Interviewer: The target is a thioesterase domain-containing protein from Bacteroidota: MLADESFYRNIIDNMIPMHKLLGIRLVTIQYGYVKLHVPFKPELVGDPRRQVLHGGVISTAMDSAGGAVGMTTLVSGEDKIQTIDIRVDYMQPAKSNDLIVEGNMARSGNRILVTSMVAYDKDGESRIAEGKGVYNVKRKQEG

The starting minibinder is: GESYTLEFDNAPSAFAALLLGFDRFSDELYGDGNEPRRVRVTLRRLGEDRYSVRFRFFDEDEDEDDDEDPADAALDDFFNN

Structure prediction before any mutation:
Amino acid sequence: MLADESFYRNIIDNMIPMHKLLGIRLVTIQYGYVKLHVPFKPELVGDPRRQVLHGGVISTAMDSAGGAVGMTTLVSGEDKIQTIDIRVDYMQPAKSNDLIVEGNMARSGNRILVTSMVAYDKDGESRIAEGKGVYNVKRKQEG
Amino acid sequence: GESYTLEFDNAPSAFAALLLGFDRFSDELYGDGNEPRRVRVTLRRLGEDRYSVRFRFFDEDEDEDDDEDPADAALDDFFNN
């Protein structure tokens, strides 16, 4: 990795406006792996009658996990990660509770990164959604 | 199951496209009941500020293996465009 965990924690927790908006925070990051935490807050509820998290919050957190995995593969501060494709299989509703999302590197190339992601409820340990992401890694070209 | 696709030509990020897609198809996700349908959401970047989002809904016993792995499809499309 380009830096230690505290560098990535500062980016993920403090420098990404959407992460601040949704409350997405870093739990663990290693080369090719990330775990994120989204503490529950009422603003994240999508259906107030069912008290479940908005599906868009879950998919966004999963994309954040995939992008964060991509950050662990960068070799320069000038490298950039861009989402190409994300698939999310939504398996069951997320209760009004904290969300945990993990991302893993599935394939890594010079320009393309493929990740897998899983989201689950903190208390129930129930799998809420599974996904795959494809990211463009725009590396600094030197020749 | 049935599927629906939106294309956005002015979405500033993947996050925006995903949120808008979920807002648009929330009724299809829950139908007329309290049980959410199983859904596969595929977002694909079409260009600067341009995204498509596809919602494919499955009945409980429907086989998911009928759909192509989006990672493989996206890689093929990316290199062949």
């Amino acid at each position: 990795m380009l830096a230690d965990e505290s560098f990535y924690r500062n980016i993920i927790d403090n420098m990404i406006p959407m992460h601040k908006l949704l409350g997405i925070r870093l739990v663990t990051i290693q080369y090719g792996y990330v775990k994120l935490h989204v503490p529950f807050k009422p603003e994240l509820v999508g259906d107030p009658r069912r008290q479940v998290l908005h599906g868009g919050v879950i998919s966004t957190a999963m994309d954040s996990a995939g992008g964060a995995v991509g950050m662990t593969t960068l070799v320069s501060g000038e490298d950039k990660i861009q989402t190409i494709d994300i698939r999310v299989d939504y398996m069951q509703p997320a209760k009004s509770n904290d969300l945990i999302v993990e991302g893993n590197m599935a394939r890594s190339g010079n320009r393309i990164l493929v990740t897998s992601m899983v989201a689950y409820d903190k208390d129930g340990e129930s799998r809420i959604a599974e996904g795959k992401g494809v990211y463009n890694v725009k590396r600094k070209q030197e020749g | 199951g049935e599927s629906y696709t939106l294309e956005f030509d002015n979405a500033p990020s993947a996050f925006a496209a995903l949120l808008l897609g979920f807002d648009r198809f929330s009724d299809e996700l829950y139908g007329d009941g309290n049980e959410p349908r199983r859904v596969r959401v595929t977002l694909r970047r079409l260009g600067e500020d341009r995204y498509s989002v596809r919602f494919r809904f499955f009945d409980e016993d429907e086989d998911e293996d009928d759909d192509e792995d989006p990672a493989d499809a996206a890689l093929d499309d990316f290199f062949n465009n």

How does it sit?

Designer: The binder's second strand pairs backbone to backbone with the target strand running from I84 to Y90. Its first helix lays F15, L18, L19 and F22 against the target's helical surface around G55 to T60. Binder Y30, in a loop, reaches target R50, and the second helix lies near target V134. All structures and binding outcomes here are computed, not measured.

Interviewer: What does A71->I do in the second helix?

Designer: Predicted binding is essentially unchanged. Isoleucine rests on target R87, K132 and V134, where alanine made only glancing contact. Binder D69 loses its salt bridge to target K132, perhaps offsetting that gain. We keep the starting design.

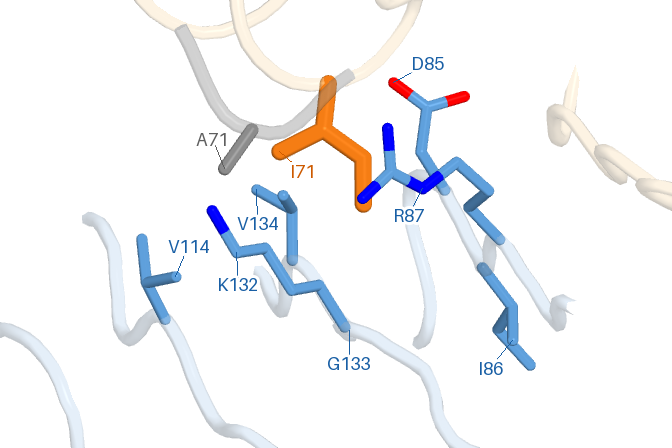
A71->I near target R87, K132 and V134, with the old side chain gray, the new one orange and target residues blue. These views use one predicted model apiece and draw its polar contacts as dashes; only those that persist from model to model count as bonds in the text.

Interviewer: And F22->Y + A74->F + F78->N?

Designer: Computed binding goes down. F74 adds contact with target I112, but Y22 loses target G56, and binder F15 and L18 slip from their partners. The first helix may be unseated, though no single substitution can be blamed.

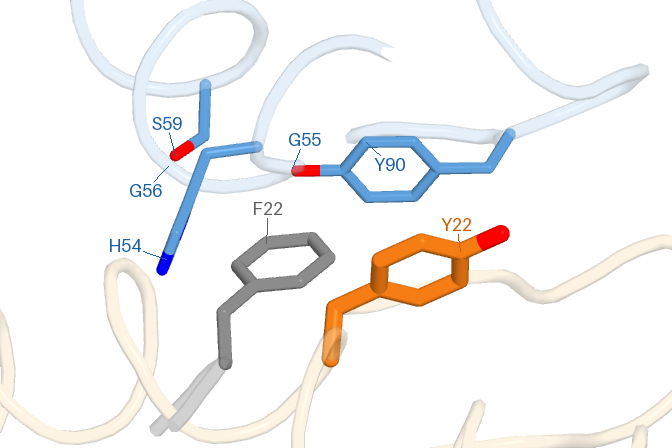
F22->Y beside target G55, G56 and Y90.

Interviewer: How about F15->Y + R38->Y + V41->Q?

Designer: The calculation disfavors this candidate. Each new side chain forms hydrogen bonds with the target: Y15 with S64, Y38 with D89, and Q41 with S59 and Y90. Meanwhile, binder R44 loses its salt bridge to target D85. Polar groups give up water on binding, so new hydrogen bonds need not bring a net gain.

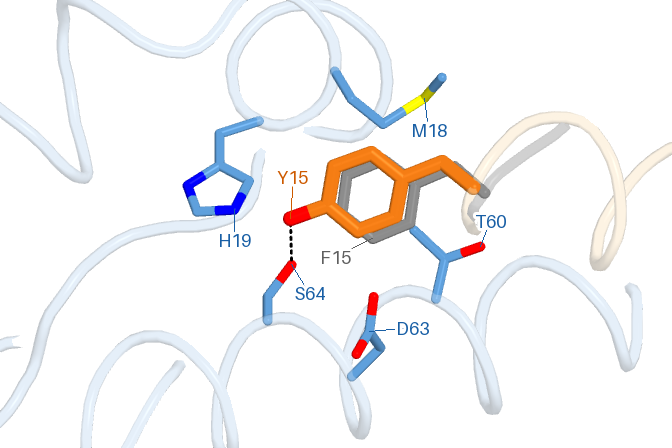
F15->Y among target M18, T60, D63 and S64.

Interviewer: What happens with L43->E in the pairing strand?

Designer: Computed binding holds about steady. Glutamate gives up leucine's packing against target I86 but keeps the backbone hydrogen bond to it, suggesting that the backbone matters more here.

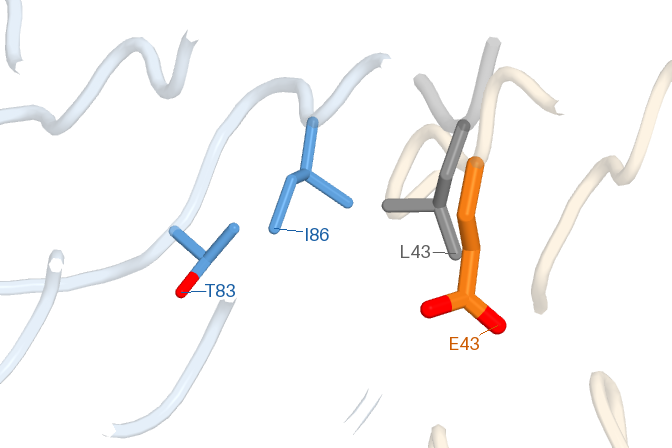
L43->E near target T83 and I86.

Interviewer: And E68->D?

Designer: The calculation is largely indifferent. Both acidic side chains only graze target R87 from the second helix, so shortening this one alters little.

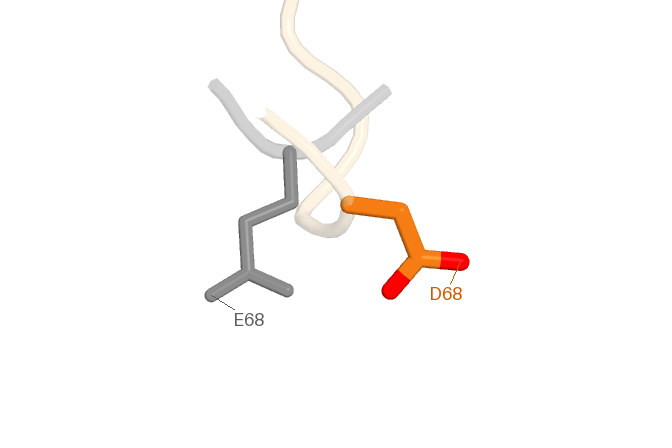
E68->D, with no target residue near enough to draw.

Interviewer: What about R38->H + R44->F + F78->M?

Designer: Together they are predicted to diminish binding. H38 hydrogen bonds to target D89, and M78 settles against target G109 and I112. F44 still touches target D85 but cannot form arginine's salt bridge, a plausible cost that this combination doesn't isolate.

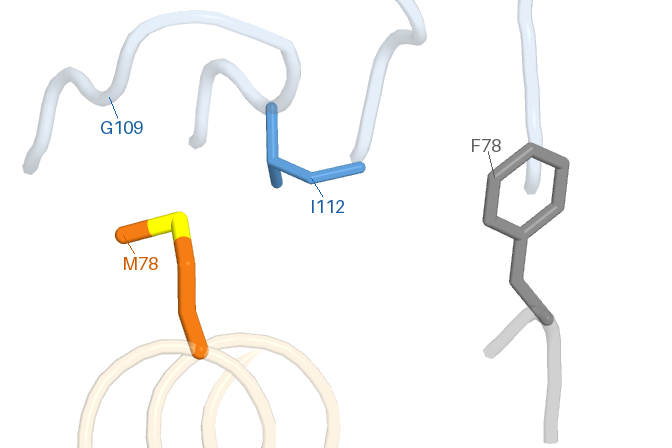
F78->M near target G109 and I112, with the old binder overlaid on the new pose.

Interviewer: How does T42->S + R45->K + A74->P fare?

Designer: Predicted binding stays about level. K45 keeps the backbone bond to target I84 but loses arginine's hydrogen bond to target Q82. S42 meets target R87, while P74 leaves target V134. These changes may be minor or may cancel out.

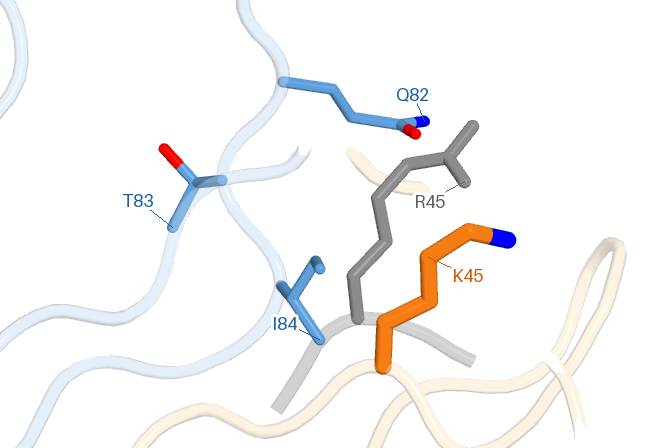
R45->K beside target Q82, T83 and I84.

Interviewer: What does F22->A do by itself?

Designer: It is expected to hurt binding. The ring lay against target G55, G56 and Y90, and alanine holds none of them. Binder F15 and L18 lose their original partners too. Glycines leave room for a broad side chain to approach the backbone, so F22 probably helps seat the whole helix.

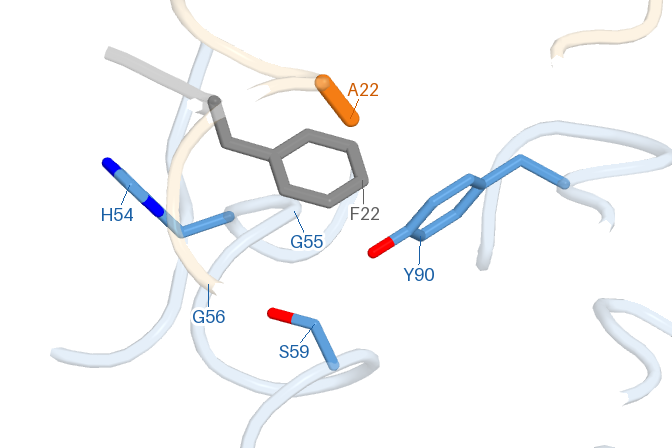
F22->A opposite target G55, G56 and Y90.

Interviewer: And A14->P, in the same helix?

Designer: This is predicted to boost binding. Alanine only brushed target D63, whereas proline sits against target T83, and binder F15 gains target L21. Proline often suits the start of a helix, so it may also steady the backbone. This becomes the best design so far.

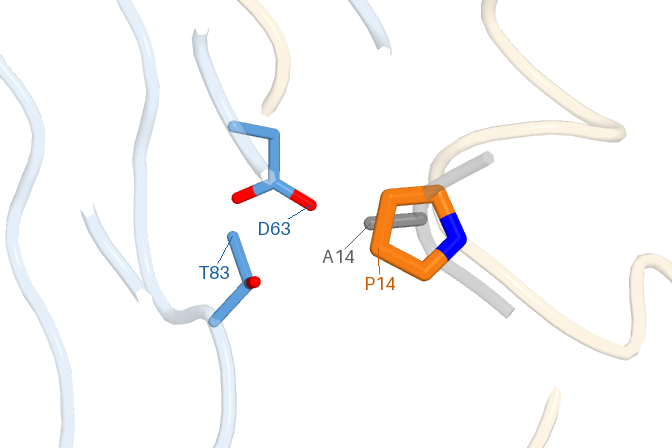
A14->P near target D63 and T83.

Interviewer: On that background, what about F22->L + Y30->K + E35->K?

Designer: Computed binding goes down sharply, so none is kept. L22 loses target H54 and G56, and binder P14 leaves target T83. K30 forms a salt bridge with target D47 but puts positive charge near target R49, while K35 drops the contact with target P93. Lost rings and charge repulsion could both contribute.

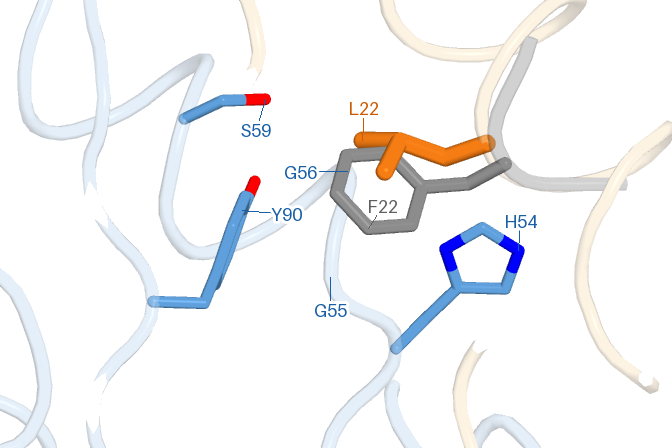
F22->L near target H54, G55, G56 and Y90.

Interviewer: And Y30->M + R40->F + L43->A?

Designer: Predicted binding is greatly reduced. The candidate gets no reliable placement on the target, so its contacts cannot be read. The substitutions remove the ring beside target R50, the charge paired with target D89 and the leucine against target I86, but their shares are unknown.

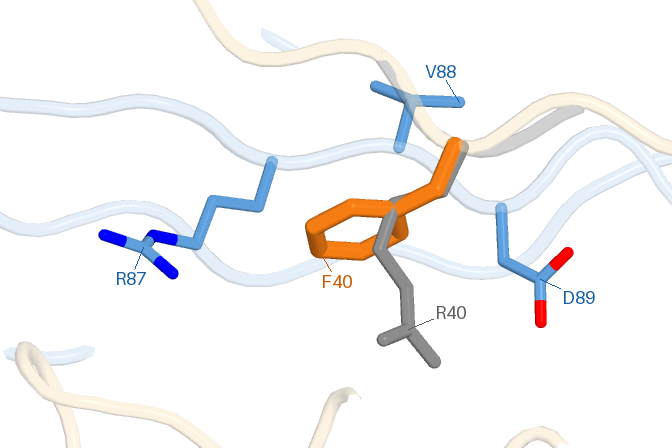
R40->F with target R87, V88 and D89.

Interviewer: What comes of F15->H + S26->M + P70->E?

Designer: The calculation favors this candidate. H15 keeps target M18 and T60, leaves L21 and L22, and hydrogen bonds to D63. M26 reaches target G46 and D47, which serine did not. Nearby, binder D27 gains a salt bridge to target R49, and binder N34 a hydrogen bond to target R50. E70 gives up proline's contact with target R87. A fuller grip on the target loop may explain the result, but the credit is shared. All three carry forward into the best design so far.

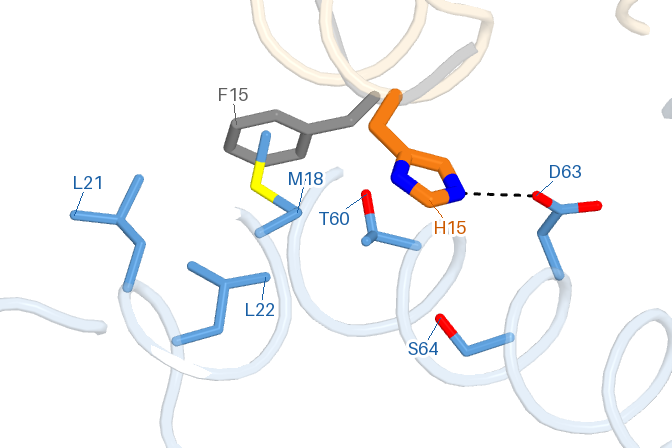
F15->H among target M18, T60 and D63.

Interviewer: What does Y30->F do there?

Designer: It is predicted to diminish binding severely. The ring still lies against target R50 and adds target V52, while binder N34 loses its hydrogen bond to R50. Tyrosine's hydroxyl may suit this polar loop, but the contacts don't account for so large a drop.

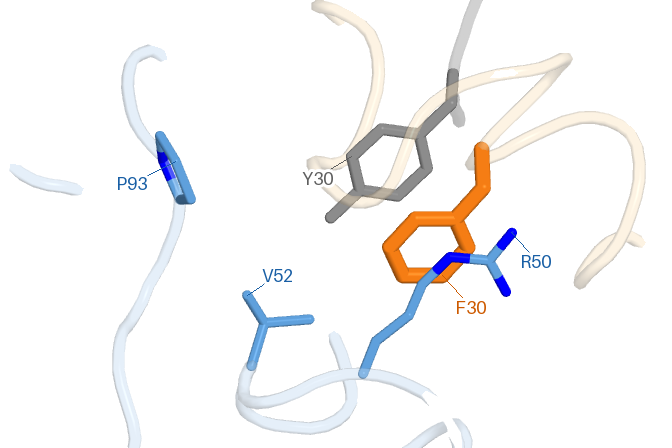
Y30->F beside target R50 and V52.

Interviewer: And L75->I?

Designer: Predicted binding hardly moves. This second-helix position trades target V134 for target V114, one similar hydrophobic contact for another. Leucine stays.

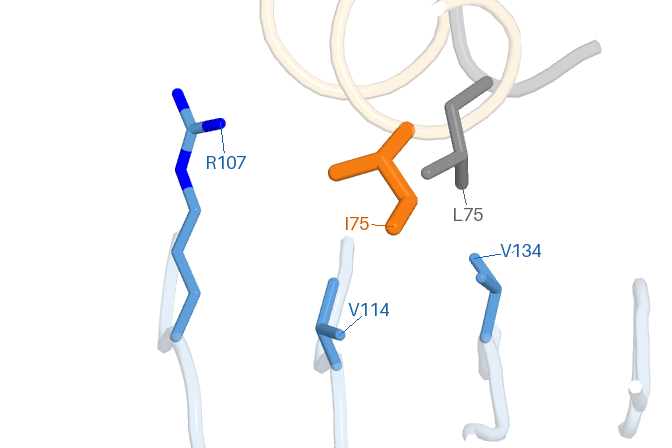
L75->I near target V114 and V134.

Interviewer: What if the change is Y30->F + A71->I + D72->E?

Designer: The combination is expected to hurt. F30 keeps target R50, I71 only skims target K132 and V134, and position 72 stays off the interface. The contacts explain little, though the earlier single substitution points to the missing hydroxyl.

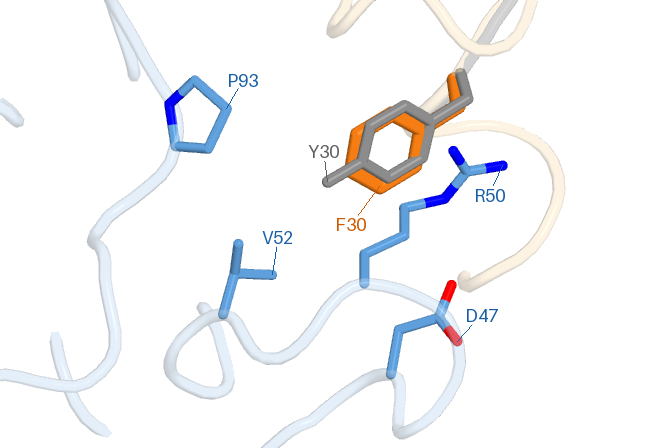
Y30->F near target D47, R50 and V52.

Interviewer: How about M26->H + R40->N + R45->Q?

Designer: Predicted binding is reduced. H26 loses target G46, and binder D27 loses its salt bridge to target R49. N40 has a hydrogen bond to target D89 in place of a salt bridge. Q45 keeps target I84 but leaves Q82. The cost may be spread across loop and strand.

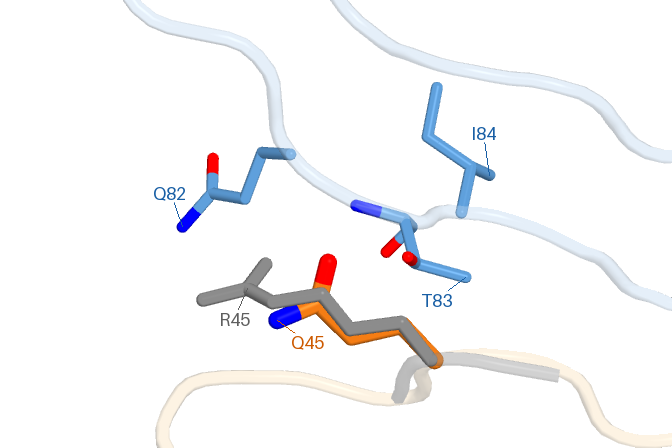
R45->Q beside target Q82 and I84.

Interviewer: And L18->T in the first helix?

Designer: Computed binding goes down steeply. Leucine was snug against target S59, which threonine scarcely reaches. Further along, binder M26 and D27 lose their hold on the target loop. Threonine is shorter and less suited to helices, so it may disturb how the whole helix sits.

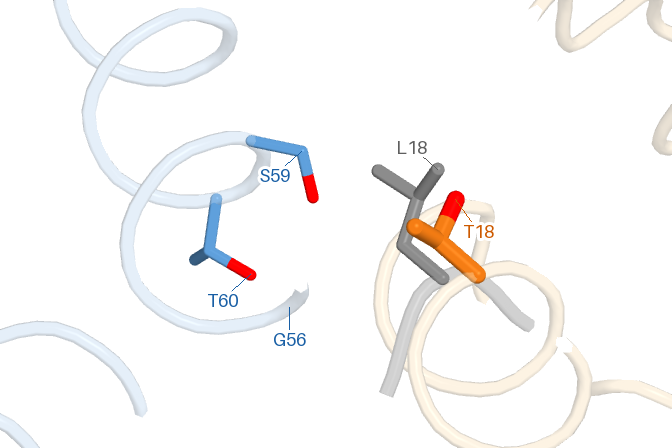
L18->T opposite target G56, S59 and T60.

Interviewer: What about N34->G + R56->H + L75->I?

Designer: Predicted binding is about the same, so these aren't kept. G34 loses the hydrogen bond to target R50, position 56 remains away from the target, and I75 touches target V134 as leucine did. Binder D72 gains a salt bridge to target R87. That may compensate, or N34's bond may matter little.

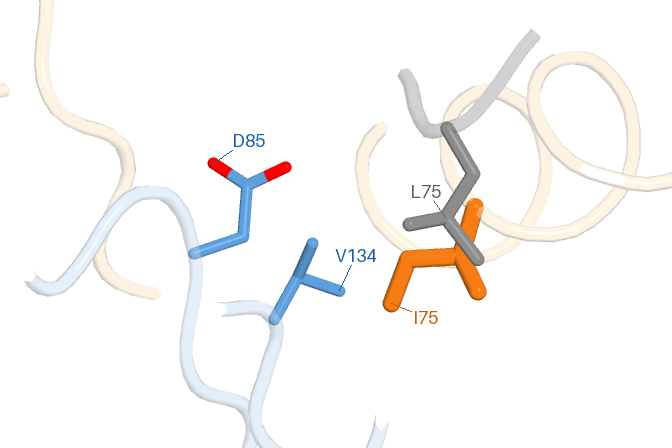
L75->I near target D85 and V134.

Interviewer: Which design comes out best overall?

Designer: The one carrying A14->P + F15->H + S26->M + P70->E. Its predicted binding is far better than the start's, and its interface is modelled with confidence. Its sequence is: GESYTLEFDNAPSPHAALLLGFDRFMDELYGDGNEPRRVRVTLRRLGEDRYSVRFRFFDEDEDEDDDEDEADAALDDFFNN

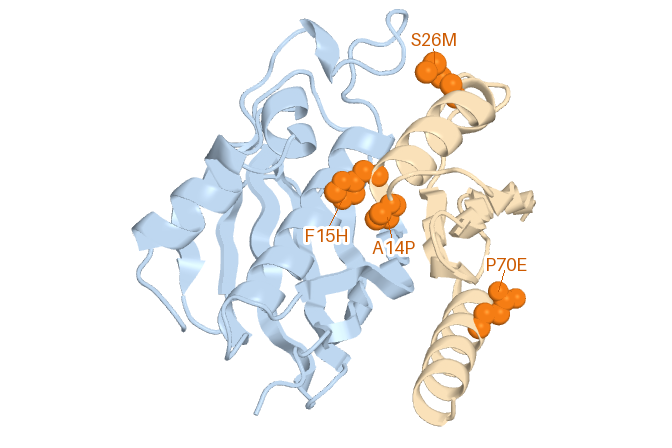
The final complex, with the target pale blue, the binder pale orange and the substituted side chains as orange spheres.

Interviewer: So what does this target want from a binder?

Designer: The predictions favor a paired strand alongside a well-seated helix. Binder V39, V41, L43 and R45 make the backbone bonds to target Y90, V88, I86 and I84. Arginines at 40 and 44 complement target D89 and D85, although they were only replaced in combinations.

In the first helix, the calculations prefer proline at 14, leucine at 18 against target S59, and phenylalanine at 22 over target G55 and G56. Histidine at 15 near target D63 and methionine at 26 against target G46 and D47 are favored as part of a set. The target's arginine-bearing loop is met by binder D27 and Y30.

The clearest things to avoid, on these predictions, are shrinking binder L18 or F22 and removing Y30's hydroxyl. Binder positions 43, 68, 71 and 75 tolerate the single substitutions tried, and extra contacts alone do not ensure better computed binding.